Nanobody recognition of an ATP-grasp domain-containing protein

A surface that mixes hydrocarbon, exposed backbone and charge requires a partner to cover nonpolar groups without stranding polar ones. This site on an ATP-grasp domain-containing protein from Planctomycetota posed that problem, with leucines and valines on strands beside loops and helices bearing both acids and bases.

Target sequence: MLYLQRFVQHPGYDIRILILDGQVLGSMKRISDTDFRTNVSRDARTDVHYPTATEVEYAQRAVACTGATLAGVDLLYDQAGELFVIEVNAVPGWRAFTRTTGIDVADQFVRWIEEHHG

Starting nanobody: QVQLQESGGGLVQAGGSLRLSCAASGRTGSLYAVGWFRQAPGKEREFVAAIRLYTGTTKYVDSVKGRFTISRDNSKNTVYLEMNSLKPEDTAVYYCGAAKFYYKYYRSESDYDYWGQGTQVTVSS

A model of the two together, with the target as the first chain:
């Protein structure tokens, strides 16, 4: 499990991209209703996100460095608009992701395994 | 939980153009790809083009490359097929399909889980 930590001031949302076998499985934006007073509400609001080519490239490269087949990549833009990878998680929690996108991540991974091992 | 509606078909002279639309409603975030297929009378439904919704990556059958363009507008949950330089052999009912599972190619009819009702394209010579 790879965890990349940088201090980044962010604009009140982050992006999660799930990568399966080097390809985008899906993506969501997590919009925090946190400011420093309410502190870290990771499940406040989520929307389906369609990532840019740069976001995809960053996510694919980050996962490739880990060697993981299935991983979640968290990305942020700083106040200057620069994109950062803040986390790569090979065992991502995906309850909010499934609720937001409708993608059953466990089922998709099982189907991928069956296609490649059956 | 996902519904697809095609539009934009019609009658056009050879060499003309049409734009087909495939509007998706419901739980569209779960969709990985939209594809266009066509079926001429007495023939099997054949693959035309597909687009991956999260990346915009496209695939085409060889016979339409350079003439047809598939594109997406995710803000409208709509996929388009721009058809240019139309030929009489392009005459068919065009269907859009949407896939809820990840696949490598999306060229097979069985890769798609939801289908529209089709829109007729007729190219007169």
């Amino acid at each position: 499990m790879l965890y990349l930590q940088r201090f980044v001031q962010h604009p009140g949302y982050d992006i999660r991209i799930l990568i399966l076998d080097g390809q985008v499985l899906g993506s969501m934006k997590r919009i925090s209703d946190t400011d420093f007073r309410t502190n870290v509400s990771r499940d406040a609001r989520t929307d389906v996100h369609y990532p840019t080519a740069t976001e995809v490239e960053y996510a694919q490269r980050a996962v490739a460095c880990t060697g993981a087949t299935l991983a979640g990549v968290d990305l942020l833009y700083d106040q200057a608009g620069e994109l950062f990878v803040i986390e790569v998680n090979a065992v991502p929690g995906w309850r909010a992701f499934t609720r937001t996108t409708g993608i059953d991540v466990a089922d998709q991974f099982v189907r991928w395994i069956e296609e490649h091992h059956g | 939980q996902v519904q697809l509606q095609e539009s934009g078909g019609g009658l056009v002279q050879a060499g003309g153009s049409l734009r087909l639309s495939c509007a998706a409603s419901g739980r569209t975030g779960s969709l990985y790809a939209v594809g266009w297929f066509r079926q001429a009378p007495g023939k099997e439904r054949e693959f035309v083009a597909a687009i991956r919704l999260y990346t915009g990556t496209t695939k085409y059958v060889d016979s339409v490359k350079g003439r047809f363009t598939i594109s997406r507008d995710n803000s409208k949950n709509t996929v388009y097929l721009e058809m240019n330089s139309l030929k009489p052999e392009d005459t068919a009912v065009y269907y859009c399909g949407a896939a809820k599972f990840y696949y490598k190619y999306y060229r097979s009819e069985s890769d798609y889980d939801y289908w529209g009702q089709g829109t007729q394209v007729t190219v007169s010579s």

All structures and binding outcomes here were predicted by computer, not measured. Numbering is sequential along each chain and follows no antibody scheme. Substituted residues are always the nanobody's, and their contact partners the target's.

1. G29R replaced a CDR1 glycine that grazed the target's Val48, Tyr50, Thr101 and Ile103. Following this substitution, the nanobody was predicted to bind far less tightly than the start. No reliable complex emerged, perhaps because arginine needed more room than the position offered.

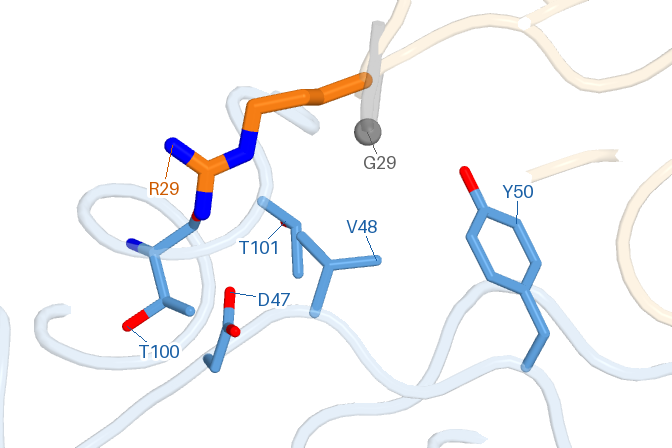
G29R is shown near target Val48, Tyr50 and Thr101, with the old residue gray, the new side chain orange and target residues blue. Only one of the repeated predictions is pictured each time, with dashes for its possible hydrogen bonds; the text goes by what most predictions agree on, which may be fewer bonds.

2. Y32W/Y54Q/F101L altered all three binding loops. Tyr32 had rested on target Leu25, Ile103 and Gln108, Tyr54 on Val24, Gly26, Ser27, Val48, Tyr50 and Ile103, and Phe101 on Gln108 and Arg111. Per the model, the combination probably lowered affinity greatly. The candidate had no dependable placement, and no single substitution could be blamed.

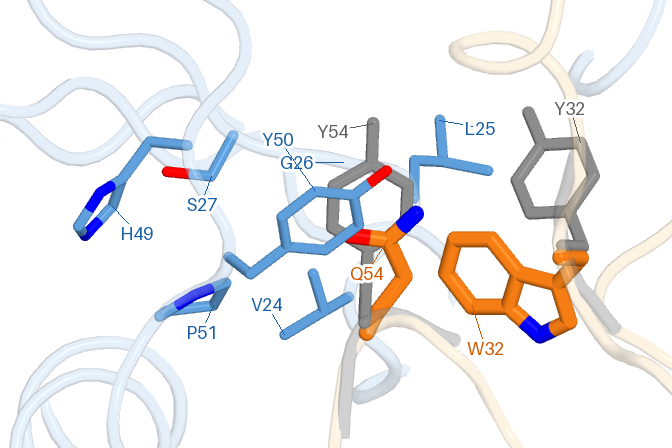
Y54Q and Y32W appear with target Leu25, Gly26 and Tyr50.

3. T28E/Y32N/Y54A changed the same two tyrosines and CDR1's Thr28, which brushed target Tyr50. In this variant, the computed association was far weaker than in the starting design. Its geometry was uncertain, plausibly because two packing rings had been removed.

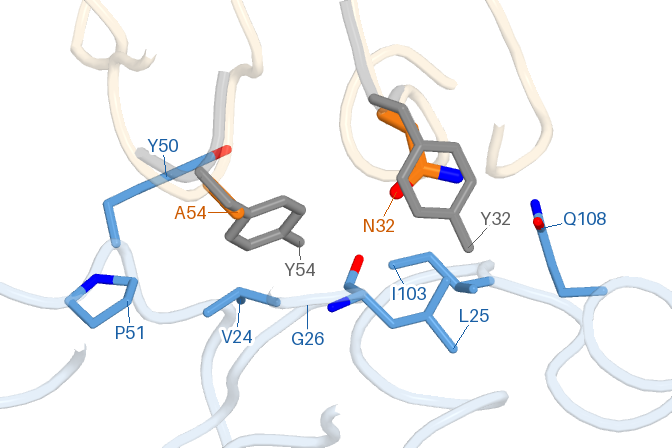
Y54A and Y32N appear with target Leu25, Tyr50 and Ile103.

4. R27F/Y32W/F101L replaced CDR1's Arg27, which lay against target Gly102, and two rings that met Gln108. The resulting nanobody was modelled as a much looser binder, without a settled pose. It shared Y32W/F101L with candidate 2, casting suspicion on that pair without isolating either member.

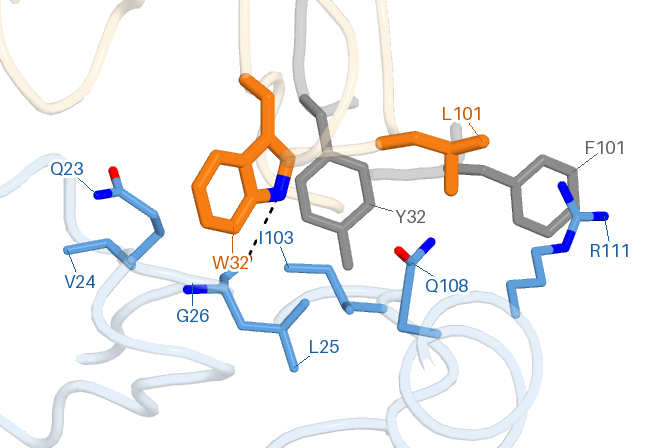
Y32W and F101L are drawn beside target Leu25, Gln108 and Arg111.

5. Y102F removed the hydroxyl from a CDR3 tyrosine that touched target Gln23 and hydrogen-bonded through its backbone to Gln108. The change likely left predicted complex formation unaffected, and the start remained the working design. Phenylalanine kept both contacts and added Leu20, Leu25 and Trp112, so the hydroxyl seemed dispensable in this setting.

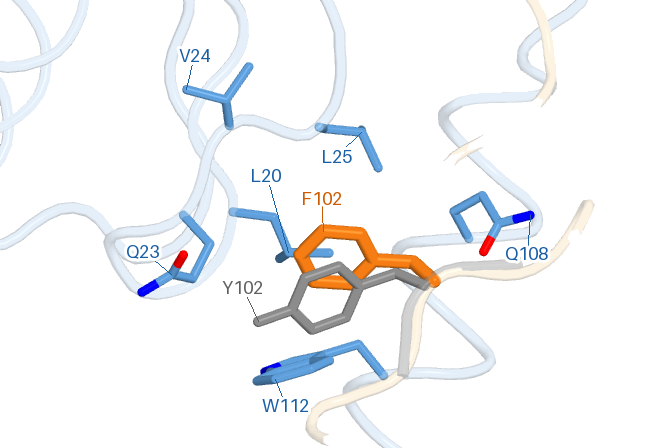
Y102F is drawn among target Leu20, Gln23, Leu25 and Trp112.

6. T55V/Y102K changed that tyrosine together with CDR2's Thr55, which leaned on target Val24. The variant's modelled engagement likely faded, and no trustworthy pose remained. A flexible, charged lysine may have been a poor replacement for the ring, although the valine could also have contributed.

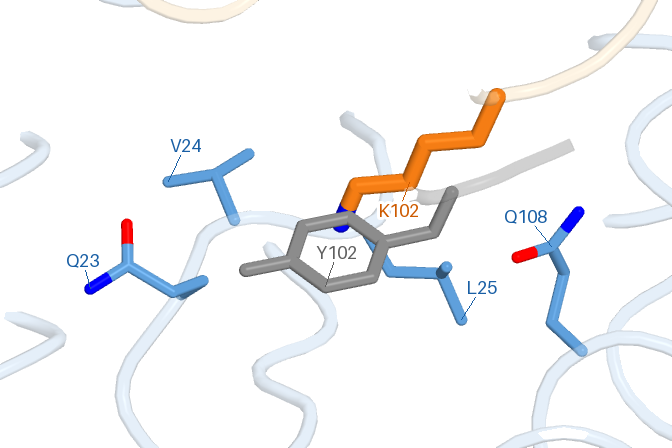
Y102K appears with target Gln23, Leu25 and Gln108.

7. G29S/R52V/Y103R replaced the lightly touching Gly29 and two residues without steady partners, Arg52 in CDR2 and Tyr103 in CDR3. Following these substitutions, the nanobody was expected to bind more tightly, and it became the working design. Ser29 fitted against target Val48 and Thr101 and hydrogen-bonded to the latter's backbone, a plausible but unisolated source of the gain. Val52 made no lasting contact, and Arg103 lay near the like charge of target Arg111. Elsewhere, the nanobody's Thr55 reached Val56 and its Tyr102 hydrogen-bonded to Asp21, while its Tyr32 lost packing against Ile103 and Gln108.

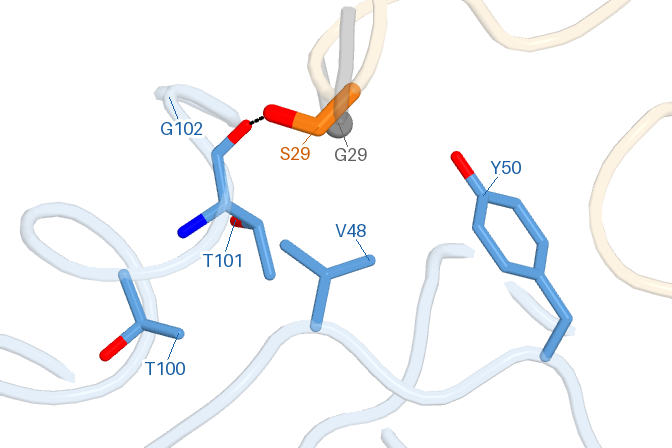
G29S is shown beside target Val48, Tyr50 and Thr101.

8. R27W/F101I/Y102S removed Arg27, now hydrogen-bonded to the backbone of target Arg99, and two CDR3 rings. Phe101 had covered Gln108 and Arg111, and Tyr102 had covered Asp21, Gln23 and Trp112. Per the model, affinity probably fell sharply. No credible complex was found, consistent with losing both polar bonds and aromatic surface.

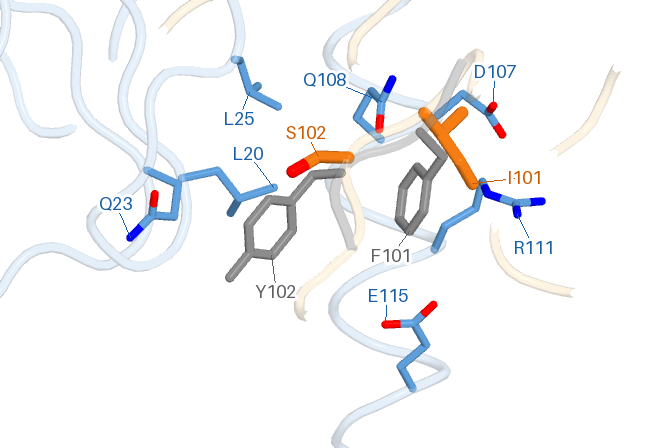
Y102S and F101I are overlaid on the earlier pose near target Gln23, Gln108 and Arg111.

9. Y54A/F101S/Y102F changed the same CDR3 pair and Tyr54, which sat among target Gly26, Ser27, Val48, His49, Tyr50, Pro51 and Ile103. In this variant, predicted binding was much weaker than in the working design, and the pose was unresolved. Since Y102F alone had been tolerated earlier, the two truncations were the likelier causes.

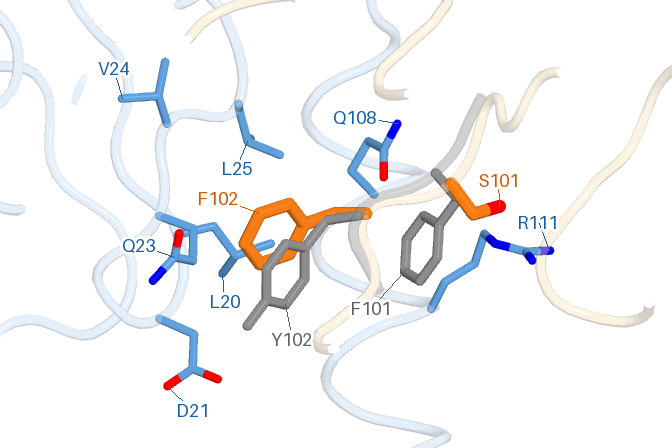
Y102F and F101S are overlaid on the earlier pose near target Asp21, Gln108 and Arg111.

10. Y54W alone enlarged the CDR2 ring lying on that patch of strand and loop residues. The result was a looser predicted binder than the working design. Tryptophan reached target Val24 and Thr101 but left His49 and Pro51, while the nanobody's Ser29 lost Val48 and its Thr55 lost Val56. The larger ring may have displaced its neighbours.

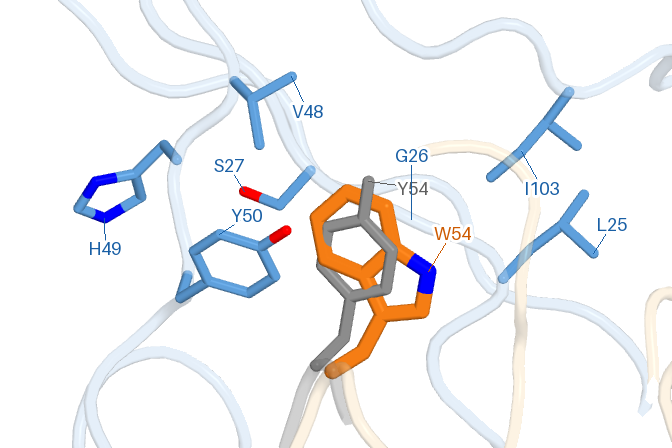
Y54W appears among target Gly26, Val48, Tyr50 and Ile103.

11. L53I/Y102H/R103L changed CDR2's Leu53, which skimmed target Tyr50, along with Tyr102, bonded to Asp21, and Arg103, close to Arg111. In the model, the set likely favored complex formation, and it was carried forward. Ile53 remained marginal, His102 kept only Gln23 and the backbone bond to Gln108, and Leu103 had no steady partner. The nanobody's Arg27 gained Gly102 and a bond to the Thr100 backbone, and its Phe101 gained Asp107. Relief of charge repulsion may have helped, but the effects were not separated.

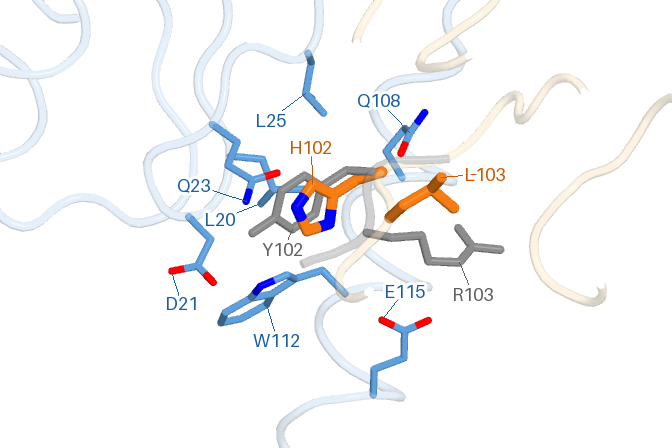
Y102H and R103L are drawn with target Asp21, Gln23, Gln108 and Glu115.

12. Y54W was made in this new background, where Tyr54 held the same contacts. The variant's computed engagement likely faded greatly. Tryptophan again traded target His49 and Pro51 for Thr101. Although the nanobody's Tyr32 gained Leu25 and its His102 gained Leu20, its Arg27 lost Arg99, Thr100 and Gly102, suggesting that the added bulk disturbed CDR1.

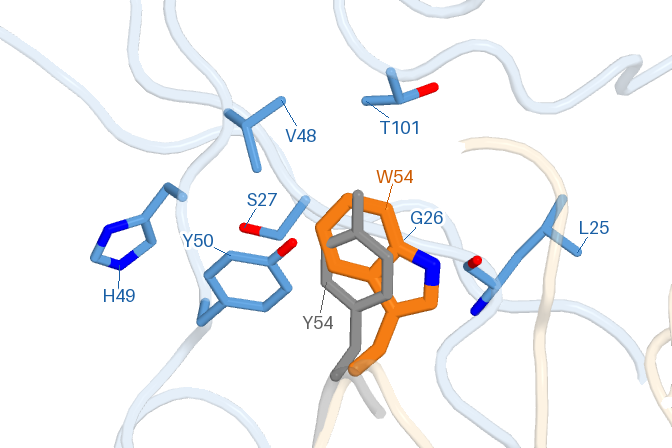
Y54W is shown with target Gly26, His49, Tyr50 and Thr101.

13. R27D/Y54L reversed the charge of the arginine bonded to the target's Arg99 and Thr100 backbone and replaced the ring beside Tyr50. Following these changes, the nanobody was predicted to bind far less tightly, with no definite pose. Aspartate cannot donate arginine's hydrogen bonds and leucine lacks a flat face, so either could have been responsible.

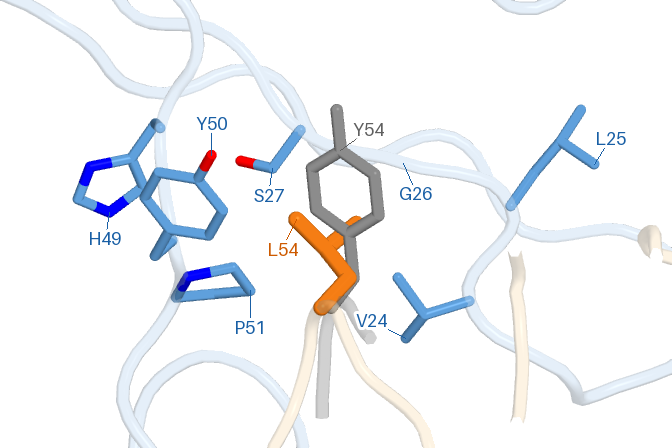
Y54L appears near target Gly26, Ser27 and Tyr50.

14. H102Y restored tyrosine where histidine touched target Gln23 and bonded through its backbone to Gln108. Per the model, this probably boosted affinity, and the candidate became the working design. Tyr102 added packing against Leu20, Asp21 and Trp112 and a hydrogen bond to Asp21. Given the earlier tolerance of phenylalanine, the larger ring may have mattered more than the hydroxyl. Candidate 11 had therefore probably improved despite its histidine.

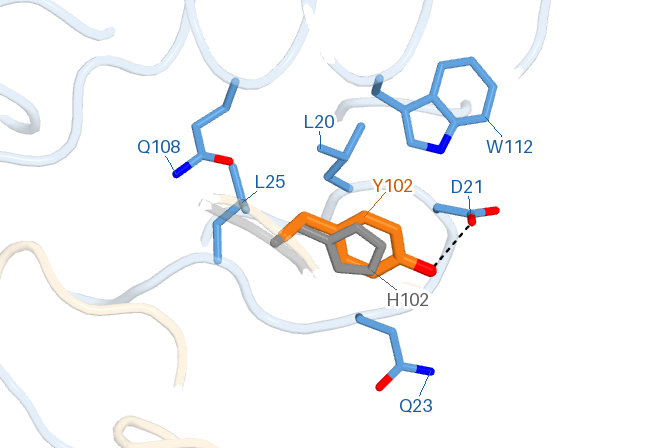
H102Y is drawn among target Leu20, Asp21 and Trp112.

15. Y54L alone exchanged the ring spanning target Gly26, Ser27, Val48 to Pro51 and Ile103 for a branched chain. In this variant, the modelled association was far weaker than in the working design. No reliable arrangement emerged, implying that hydrophobicity without tyrosine's shape was insufficient.

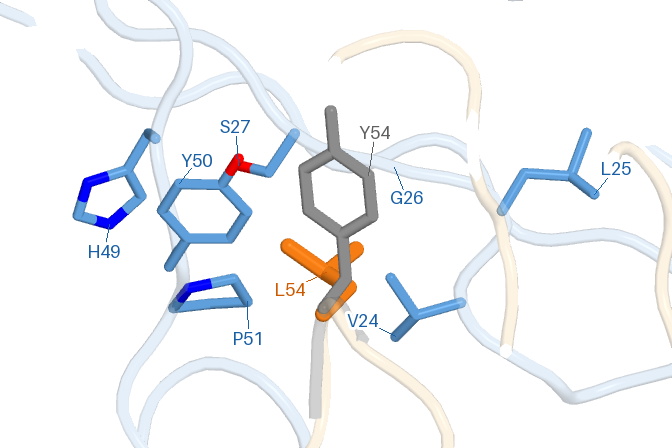
Y54L is overlaid on the earlier pose beside target Gly26, His49, Tyr50 and Pro51.

16. R27Y/S29N replaced two CDR1 side chains bonded to the target backbone, Arg27 at Arg99 and Thr100, and Ser29 at Thr101. The resulting nanobody was computed to be a much looser binder and could not be placed with confidence. Losing arginine's donors or crowding position 29 could explain this.

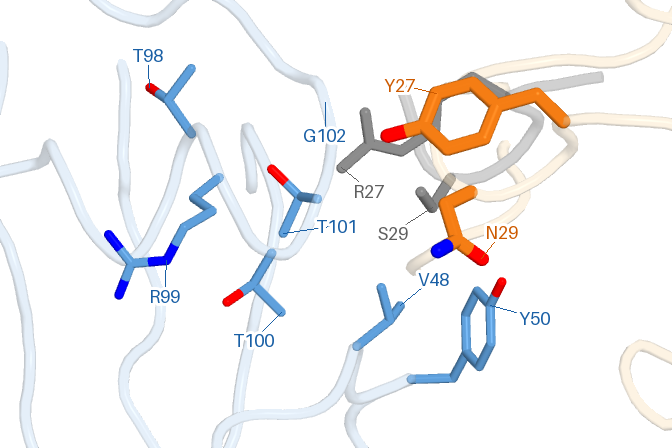
S29N and R27Y appear with target Arg99, Thr100 and Thr101.

17. Y32Q/L103R replaced Tyr32, by now only grazing target Gln23, Val24 and Leu25, and the unengaged Leu103. The pair likely favored predicted complex formation and was retained. Gln32 hydrogen-bonded to the Leu25 backbone and Arg103 formed a salt bridge with Glu115, although the nanobody's Thr55 lost Val56. Either new bond could have supplied the gain. Arginine here had earlier lain near target Arg111, so its value apparently depended on which charge it faced.

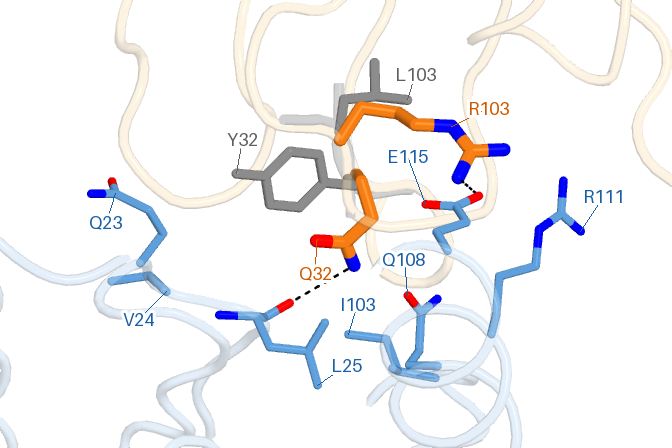
Y32Q and L103R are shown with target Leu25, Arg111 and Glu115.

Candidate 17 was the best design overall, with a confidently modelled interface and far better predicted binding than the start. Its net substitutions were G29S/Y32Q/R52V/L53I/Y103R.

Final nanobody: QVQLQESGGGLVQAGGSLRLSCAASGRTSSLQAVGWFRQAPGKEREFVAAIVIYTGTTKYVDSVKGRFTISRDNSKNTVYLEMNSLKPEDTAVYYCGAAKFYRKYYRSESDYDYWGQGTQVTVSS

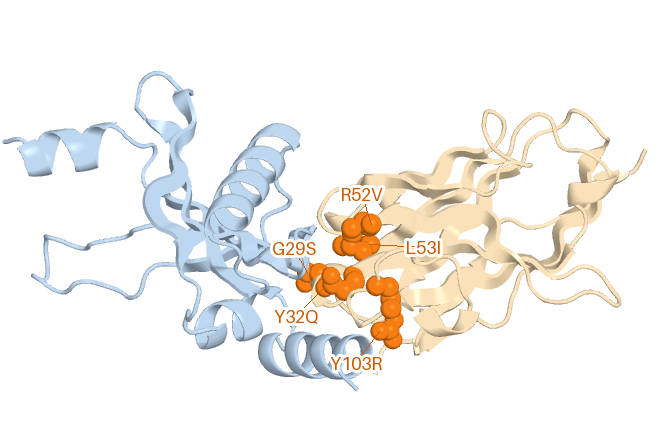
The whole final complex shows the target in pale blue and the nanobody in pale orange, with side chains that differ from the start as orange spheres.

The predictions favored aromatic packing supported by hydrogen bonds to the target backbone. The clearest preference was for nanobody Tyr54 against target Gly26, Ser27, Val48, Tyr50 and Ile103, flanked by the nanobody's Thr55 on Val24 and its framework Asn74 on Tyr50. Position 102 favored a six-membered aromatic ring near target Leu20 and Trp112, with tyrosine also able to bond to Asp21. Nanobody Phe101 covered Asp107, Gln108 and Arg111, though it was only ever replaced in combinations.

In CDR1, the favored design used Arg27, a small Ser29 and the Ser30 backbone to bond to the target backbone at Thr100 and Thr101, and Gln32 to reach that of Leu25. Arginine appeared to suit position 103 when it could meet target Glu115. The predictions argued against leucine or tryptophan at 54, arginine at 29 and histidine at 102, and, less separably, against giving up Arg27 or the rings at 101 and 102.